Researcher: The target is an IDEAL domain-containing protein: MHPEVDDFIEVTSEAHPQNGLIGRVVAASLNKVTVNLYGSEVILSESLIRVRAKLGTRAHALLNLKSMMWDMDSLDDIGLYVLMDIALWMRDYDWCKEIYQRMVKAG

The starting antibody Fv, numbered sequentially along each chain, is: VH: EVQLLESGGGLVQPGGSLRLSCAASGFTLSKRVISWVRQAPGKGLEWVSSIQPPGGLTYYADSVKGRFTISRDNSKNTLYLQMNSLRAEDTAVYYCARNAGGMFTTSRGMDVWGQGTTVTVSS VL: QAVLTQPASLSASPGASASLTCTLRSGLDVGEFGIYWYQQKPGSPPQYLLRYISDSSKQQGSGVPSRFSGSKDASANAGILLISGLQSEDEADYYCMIQHDNKLVFGGGTKLTVL

The two are predicted to dock like this:
């Protein structure tokens, strides 16, 4: 599947230092894409990635929601449960640990 | 509100070591790309090192690789730069800077900078 | 060869426009990079101005006036920072930056004089 602007992609090369990270396409050319990987813009060959969520899909909406909520430095219990569901869906277990620590701290 | 504050600079002899600290307030440091950028007296900006969420991947300029180590302590919301085998050309003001872009959002560049801490490497 | 090349200095009159260039070395295509711009005044840390990748993918820094804008010149393989309606406070050093091979790379900087 060909990556287009605003699609979410996943780095799939096991040799690549960013393997497994999810990013948003900010520009695309013939066989390369420029992606935002957690605030870092990098150029990746299409052979090192796969399309994780096309713009206009439910999966894309969920990833976009995670990106909008990532910067919340204070959340109530409902917000933390929403983030935990997203983190579990993404299999981001390091983020799950951080959310859990916030839940325990908030009581 | 959102602030970065560097400390730990000073005068050191060549071959010596220093550890710089960058205390973050008003945001969660482990959620952002945080970088060290230096500026030698009268010179331009030079990127030194970055740490990237979520797994804490680290990157270094060729000029410092093997000598400098970037790290963070999430419980203290603090970034560190361990500088070993210091050379005269490492003399600079060292800034820490936060990338504005969040997870999956359009990158907004380094939108928060500290005031810098001065490192002088001289015999 | 330097990854990013900027002219060392540029002068322009108040009220005029200044066009600051950031040229990528041979082998890099400006069309593939976000070009980040920073302003630095003496004794202060740099301040983020904007990023430009295309007219549909651009971002202005917080509080940065609209008279600062980005573009690209594909034939010159360069990013462009345009400052229109120049004011005396625009006198500063200007740096471009790209993200390349998971590293940040700054240009050498341009000293803009408003006279």
């Amino acid at each position: 599947m060909h990556p287009e602007v605003d699609d979410f992609i996943e780095v799939t090369s096991e040799a690549h230092p960013q393997n497994g990270l999810i990013g948003r396409v900010v520009a695309a050319s013939l066989n390369k894409v420029t992606v935002n990987l957690y605030g870092s813009e990098v150029i990746l060959s299409e052979s090192l990635i796969r399309v994780r969520a096309k713009l206009g899909t439910r999966a894309h909406a969920l990833l976009n929601l995670k990106s909008m909520m990532w910067d919340m430095d204070s959340l109530d219990d409902i917000g933390l449960y929403v983030l935990m569901d997203i983190a579990l869906w993404m299999r981001d277990y390091d983020w799950c640990k951080e959310i859990y620590q916030r839940m325990v701290k908030a009581g | 509100e959102v602030q970065l504050l560097e400390s730990g600079g000073g005068l050191v002899q060549p071959g010596g070591s220093l550890r710089l600290s960058c205390a973050a307030s008003g945001f969660t440091l482990s959620k952002r790309v945080i970088s060290w950028v230096r500026q030698a007296p009268g010179k331009g900006l030079e990127w030194v090192s970055s740490i990237q969420p979520p797994g804490g991947l680290t990157y270094y300029a060729d000029s410092v690789k093997g000598r400098f180590t970037i790290s963070r302590d999430n419980s203290k919301n603090t970034l560190y730069l361990q500088m070993n085998s210091l050379r005269a050309e490492d003399t600079a003001v060292y800034y820490c800077a936060r990338n504005a872009g969040g997870m999956f959002t359009t990158s907004r560049g380094m939108d928060v900078w500290g005031q810098g801490t001065t490192v002088t490497v001289s015999s | 060869q330097a990854v990013l090349t900027q002219p060392a200095s540029l002068s322009a009159s108040p009220g005029a426009s200044a066009s600051l260039t950031c040229t990528l070395r041979s082998g890099l295509d400006v069309g593939e990079f976000g070009i980040y711009w920073y302003q630095q005044k003496p004794g202060s840390p740099p301040q983020y101005l904007l990023r430009y990748i295309s007219d549909s993918s651009k971002q202005q820094g917080s509080g940065v006036p609209s008279r600062f804008s980005g573009s690209k010149d594909a034939s010159a393989n360069a990013g462009i920072l345009l400052i229109s309606g120049l004011q005396s406070e625009d006198e500063a050093d200007y740096y471009c930056m790209i993200q390349h091979d998971n590293k940040l790379v700054f240009g050498g900087g341009t000293k803009l004089t408003v006279l």

Modeller: All structures and binding outcomes here are computed predictions, not measurements.

Researcher: What does VH Gln52Glu + VL Gln99Leu do, in CDR-H2 and CDR-L3?

Modeller: It ranks lower than the start, which remains the baseline. One amide becomes an acid and the other a hydrocarbon, but neither design has a reliable pose, and the two effects cannot be separated.

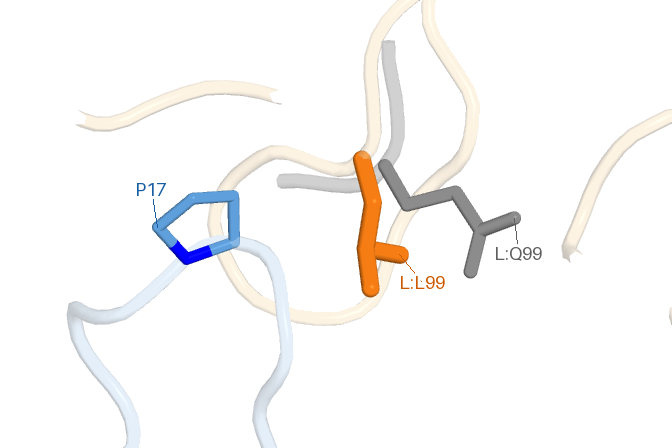
VL Gln99Leu near target Pro17, with the old binder laid onto the new pose, the old side chain gray, the new orange and target residues blue. Dashes in these pictures mark polar contacts in a single prediction; a bond that most other predictions lack is treated as absent in the text.

Researcher: And VH Leu57His, in CDR-H2?

Modeller: Predicted binding is reduced, so leucine stays. Histidine is more polar, but with both poses uncertain, no contact explains the drop.

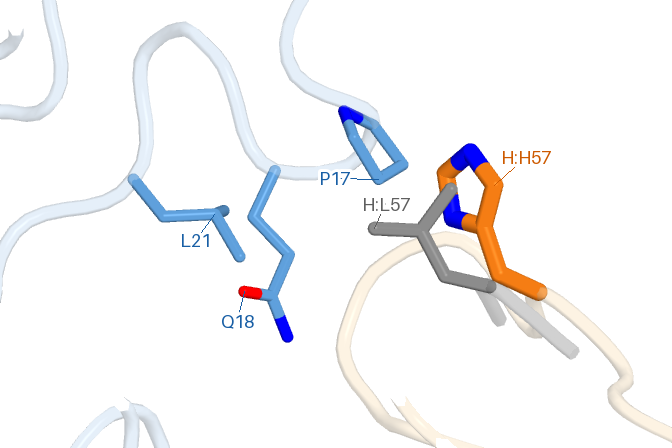
VH Leu57His with target Pro17, Gln18 and Leu21.

Researcher: What about VL Glu32Asp, in CDR-L1?

Modeller: This mutant is predicted to bind better and becomes the baseline. The complex now has a well-defined pose, where VL Asp32 rests against target Lys32, forms a salt bridge with it, and hydrogen-bonds through its backbone to target Thr34. The shorter side chain may hold the same negative charge in a better place.

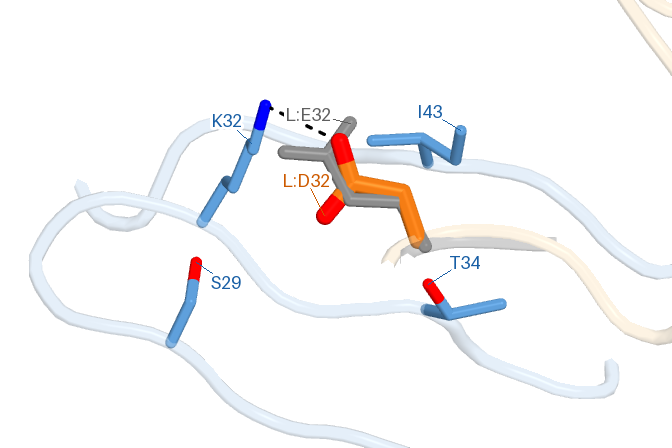
VL Glu32Asp with target Ser29, Lys32, Thr34 and Ile43.

Researcher: How does VH Val33Ile fare, in CDR-H1?

Modeller: Predicted binding is essentially unchanged, and valine is kept. Valine lies against target Gly39, while the longer isoleucine also reaches target Ser40, which gains a hydrogen bond from VL Gln99. These additions bring no clear benefit.

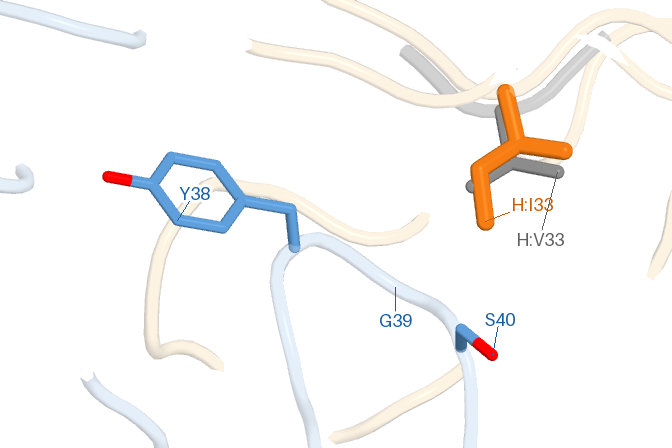
VH Val33Ile with target Tyr38, Gly39 and Ser40.

Researcher: And VL Ser57Gly, in CDR-L2?

Modeller: It ranks about level with the baseline, so serine stays. Serine only grazes target Val26, and glycine makes no lasting contact. Target Trp70 also loses a hydrogen bond from the VH Lys31 backbone and its contact with VH Pro53, at no apparent cost.

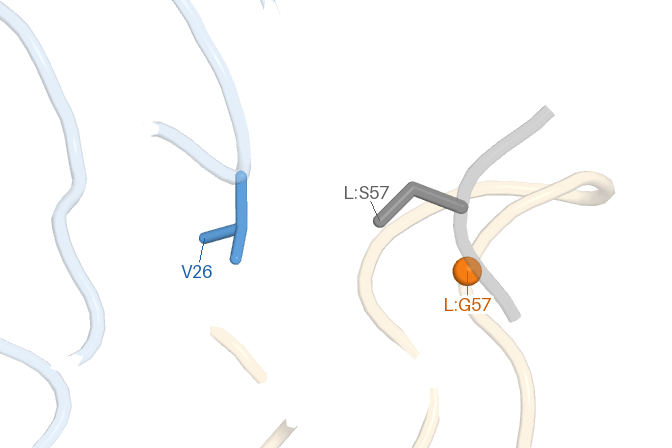
VL Ser57Gly with target Val26.

Researcher: What happens with VH Gln52Ser?

Modeller: It is predicted to bind far worse and is dropped. Glutamine hydrogen-bonds to target Gln18 and the backbone of target Leu37, whereas the mutant cannot be placed reliably. Serine is probably too short to span those distances.

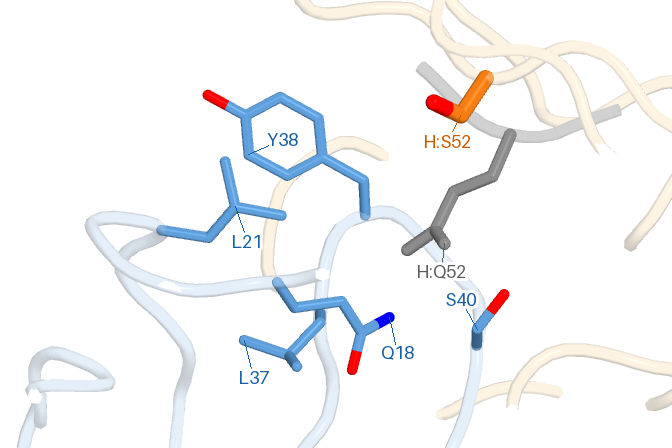
VH Gln52Ser with target Gln18, Leu37 and Ser40.

Researcher: And VH Phe104Val, in CDR-H3?

Modeller: Predicted binding is sharply reduced, so phenylalanine stays. Its ring nestles among target Phe8, Ile22, Leu63 and Ser67, and its backbone hydrogen-bonds to target Arg24. With valine the pose becomes uncertain, suggesting that a small branched side chain cannot fill this largely hydrophobic patch.

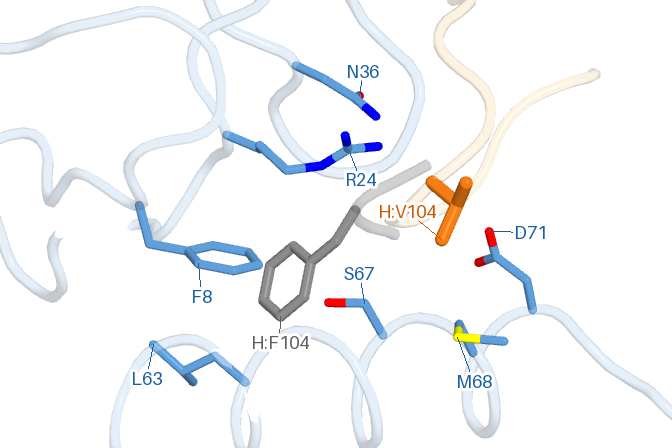
VH Phe104Val with target Phe8, Arg24, Leu63 and Ser67.

Researcher: What does VH Leu57Thr do?

Modeller: It ranks lower and is set aside. Leucine leans on target Gln18, while threonine only brushes target Pro17, and the VH Lys31 backbone bond to target Trp70 disappears. Together with the histidine result, this suggests the position prefers a nonpolar side chain.

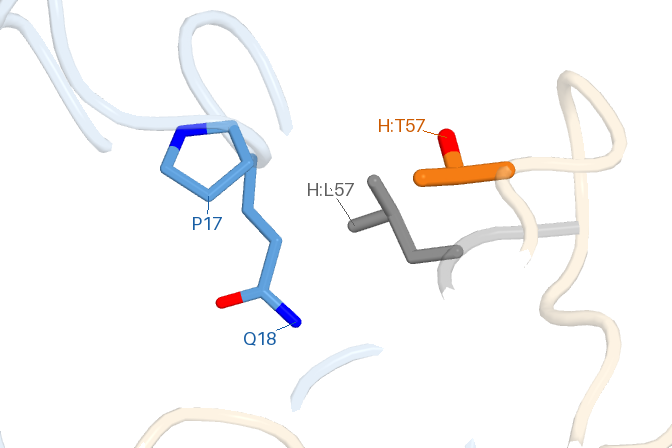
VH Leu57Thr with target Pro17 and Gln18.

Researcher: How about VH Gln52Ser + VL Phe33His, the latter in CDR-L1?

Modeller: The pair ranks far lower, and neither is kept. In the baseline, VH Gln52 bonds to target Gln18 and Leu37, and VL Phe33 covers target Ile43. The mutant has no dependable pose. Since the serine alone already causes a large drop, the histidine's effect is unknown.

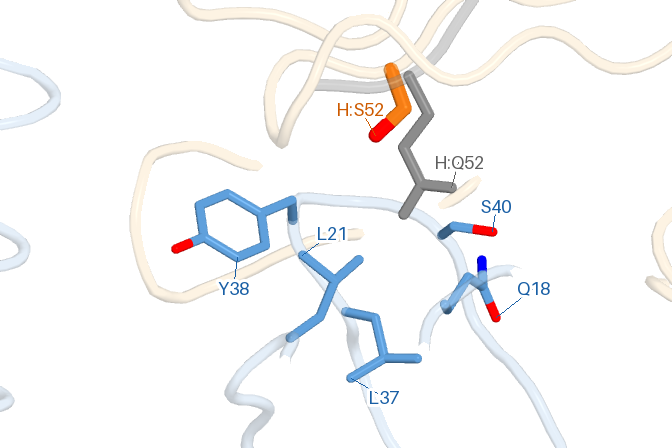
VH Gln52Ser with target Gln18, Leu37 and Ser40, the mutant laid onto the baseline's pose.

Researcher: And VH Pro53Phe, in CDR-H2?

Modeller: It is predicted to weaken binding greatly, so proline remains. Proline sits against target Trp70, and phenylalanine leaves the pose unresolved. The bulky ring may not fit, or the loop may need proline's rigidity.

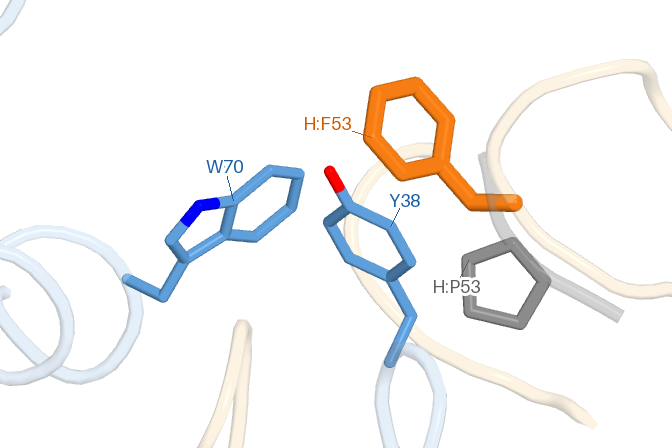
VH Pro53Phe with target Tyr38 and Trp70.

Researcher: What about VH Gly102Pro, in CDR-H3?

Modeller: This mutant is predicted to bind worse and is dropped. Glycine shares a main-chain hydrogen bond with target Gly39, while the proline complex is uncertain. Proline lacks an amide hydrogen and restricts the backbone, either of which could disturb that pairing.

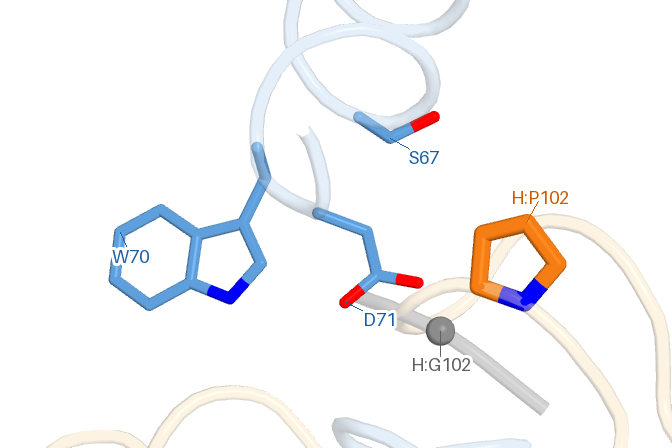
VH Gly102Pro with target Ser67, Trp70 and Asp71.

Researcher: And the framework mutation VL Arg51Thr?

Modeller: Predicted binding is improved, making this the baseline. Arginine forms a salt bridge with target Glu41, threonine has no persistent contact, and VL Ile53 stops touching target Ala27. Those losses do not explain the gain, but they show that a modelled salt bridge is not always worth keeping.

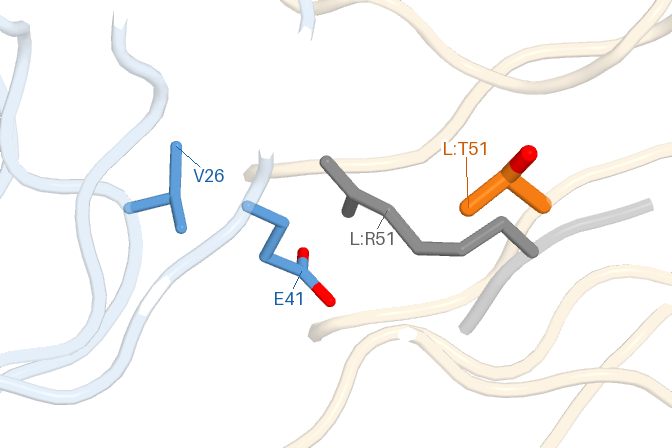
VL Arg51Thr with target Val26 and Glu41.

Researcher: How does VH Phe104Pro fare?

Modeller: It ranks lower, so phenylalanine is retained. Proline makes a backbone hydrogen bond to target Asn36 but gives up the packing against target Phe8, Ile22, Leu63 and Ser67. Hydrogen bonds also vanish between VH Gln52 and target Ser40, VH Met103 and target Tyr38, and VL Gly34 and target Glu41. As with valine, the patch seems to need a larger side chain.

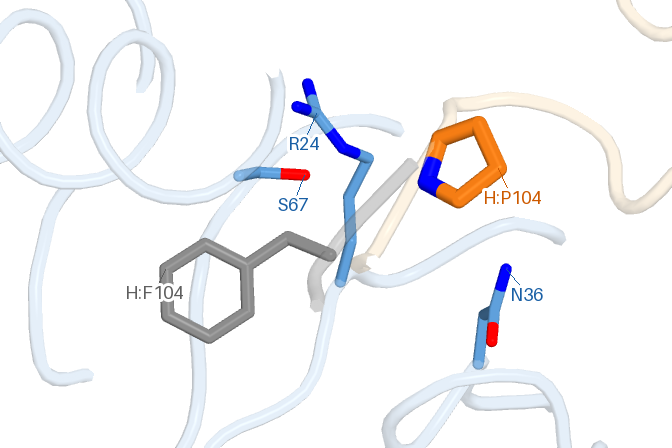
VH Phe104Pro with target Arg24, Asn36 and Ser67, the old binder laid onto the new pose.

Researcher: What does VL Gln99Trp do?

Modeller: It is predicted to strengthen binding and joins the baseline. Both side chains lie against target Ser40 and Glu41, though tryptophan loses glutamine's hydrogen bond to the Glu41 backbone. Its broad, flat ring may more than compensate by covering this strand more fully.

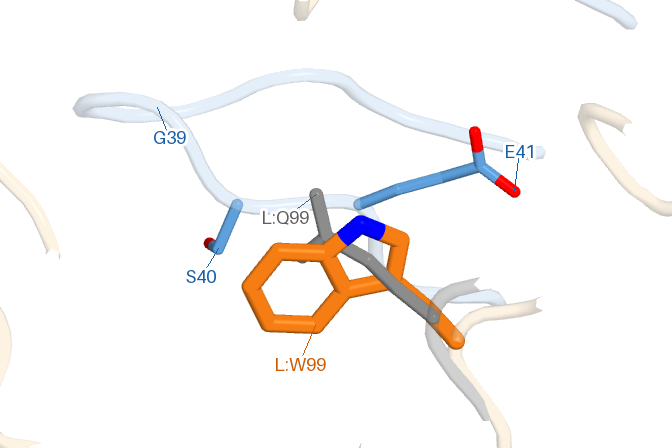
VL Gln99Trp with target Gly39, Ser40 and Glu41.

Researcher: And VL Trp99Asp?

Modeller: Predicted binding is greatly reduced, so tryptophan stays. Aspartate loses hold of target Ser40 and Glu41. VL Asp32 no longer rests against target Lys32, and hydrogen bonds from VL Gly34 to target Glu41 and VL Ser57 to target Val26 go, although VH Thr105 gains one to target Asn36. A short acid probably covers too little and may be repelled by target Glu41.

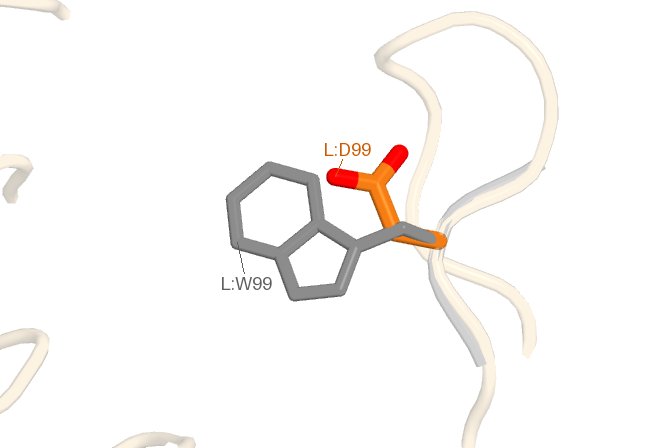
VL Trp99Asp, with the old binder laid onto the new pose and no target residue near enough to draw.

Researcher: What about VH Gly55Arg + VL Leu104Lys, in CDR-H2 and CDR-L3?

Modeller: The pair ranks higher, and both enter the baseline. Where glycine has no stable contact, VH Arg55 hydrogen-bonds to the backbones of target Pro17 and Asn19 and lies along target Gln18 and Leu21. VH Asn99 gains a bond to the target Gly39 backbone, while VH Phe104 loses contact with target Gly23. Neither residue at VL 104 engages the target, so arginine is the likelier contributor, though no mutant tests either mutation alone.

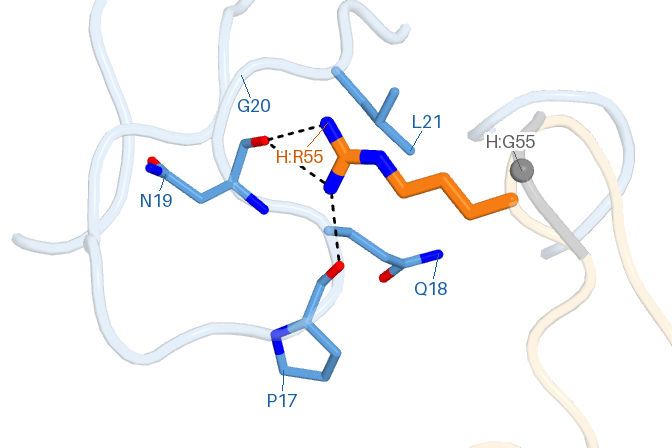
VH Gly55Arg with target Pro17, Gln18, Asn19 and Leu21.

Researcher: And VH Arg55Phe?

Modeller: It is predicted to bind worse, so arginine is kept. Phenylalanine retains only the contact with target Leu21, and hydrogen bonds gained from VH Gln52 to target Gln18, Leu37 and Ser40 do not make up the difference. The target loop's backbone carbonyls probably favor a hydrogen-bond donor, which a phenyl ring lacks.

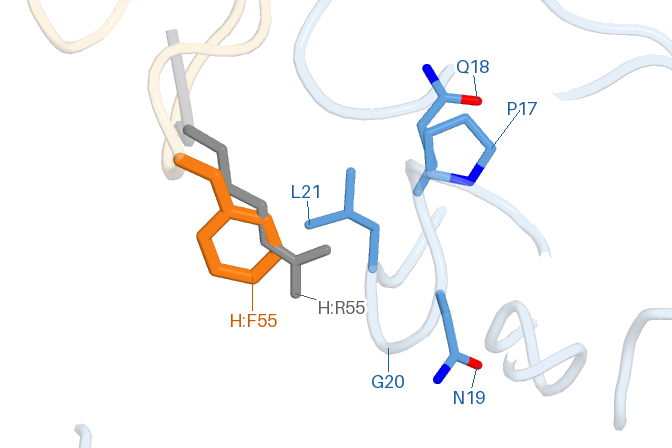
VH Arg55Phe with target Pro17, Gln18, Asn19 and Leu21.

Researcher: Which design ranks highest overall?

Modeller: The one carrying VH Gly55Arg + VL Glu32Asp + VL Arg51Thr + VL Gln99Trp + VL Leu104Lys. It has a confidently modelled interface and is predicted to bind far better than the start: VH: EVQLLESGGGLVQPGGSLRLSCAASGFTLSKRVISWVRQAPGKGLEWVSSIQPPRGLTYYADSVKGRFTISRDNSKNTLYLQMNSLRAEDTAVYYCARNAGGMFTTSRGMDVWGQGTTVTVSS VL: QAVLTQPASLSASPGASASLTCTLRSGLDVGDFGIYWYQQKPGSPPQYLLTYISDSSKQQGSGVPSRFSGSKDASANAGILLISGLQSEDEADYYCMIWHDNKKVFGGGTKLTVL

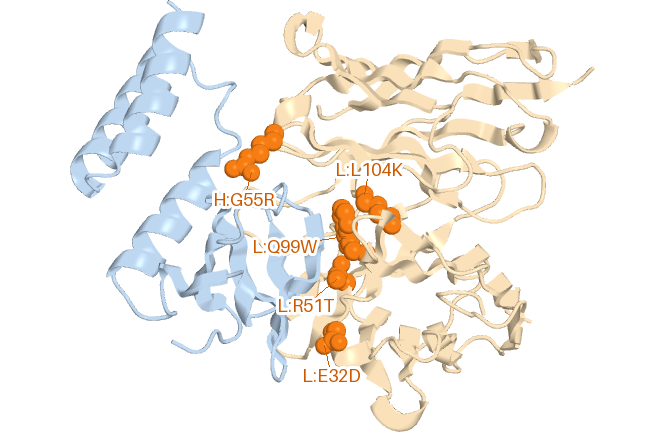
The whole final complex, with the target pale blue, the binder pale orange and side chains that differ from the start as orange spheres.

Researcher: What does this target want from a binder?

Modeller: The predictions favor large hydrophobic side chains in CDR-H3, with VH Phe104 against target Phe8, Ile22 and Leu63, and VH Met103 against target Tyr38 and Trp70. Complementary charges surround them: VH Lys31 and Arg32 pair with target Asp73 and Asp71, and a short acid at VL 32 pairs with target Lys32.

They also favor tryptophan at VL 99 over target Ser40 and Glu41, a long hydrogen-bond donor such as arginine at VH 55, and leucine at VH 57. VH Gln52, Pro53 and Gly102 outrank their tested replacements, although they make no steady target contact in the final model.

The predictions disfavor shrinking VH Phe104 or Gln52, bulk at VH 53, proline at VH 102, polar residues at VH 57 and aspartate at VL 99. At VL 51 they prefer threonine to arginine, despite the lost salt bridge.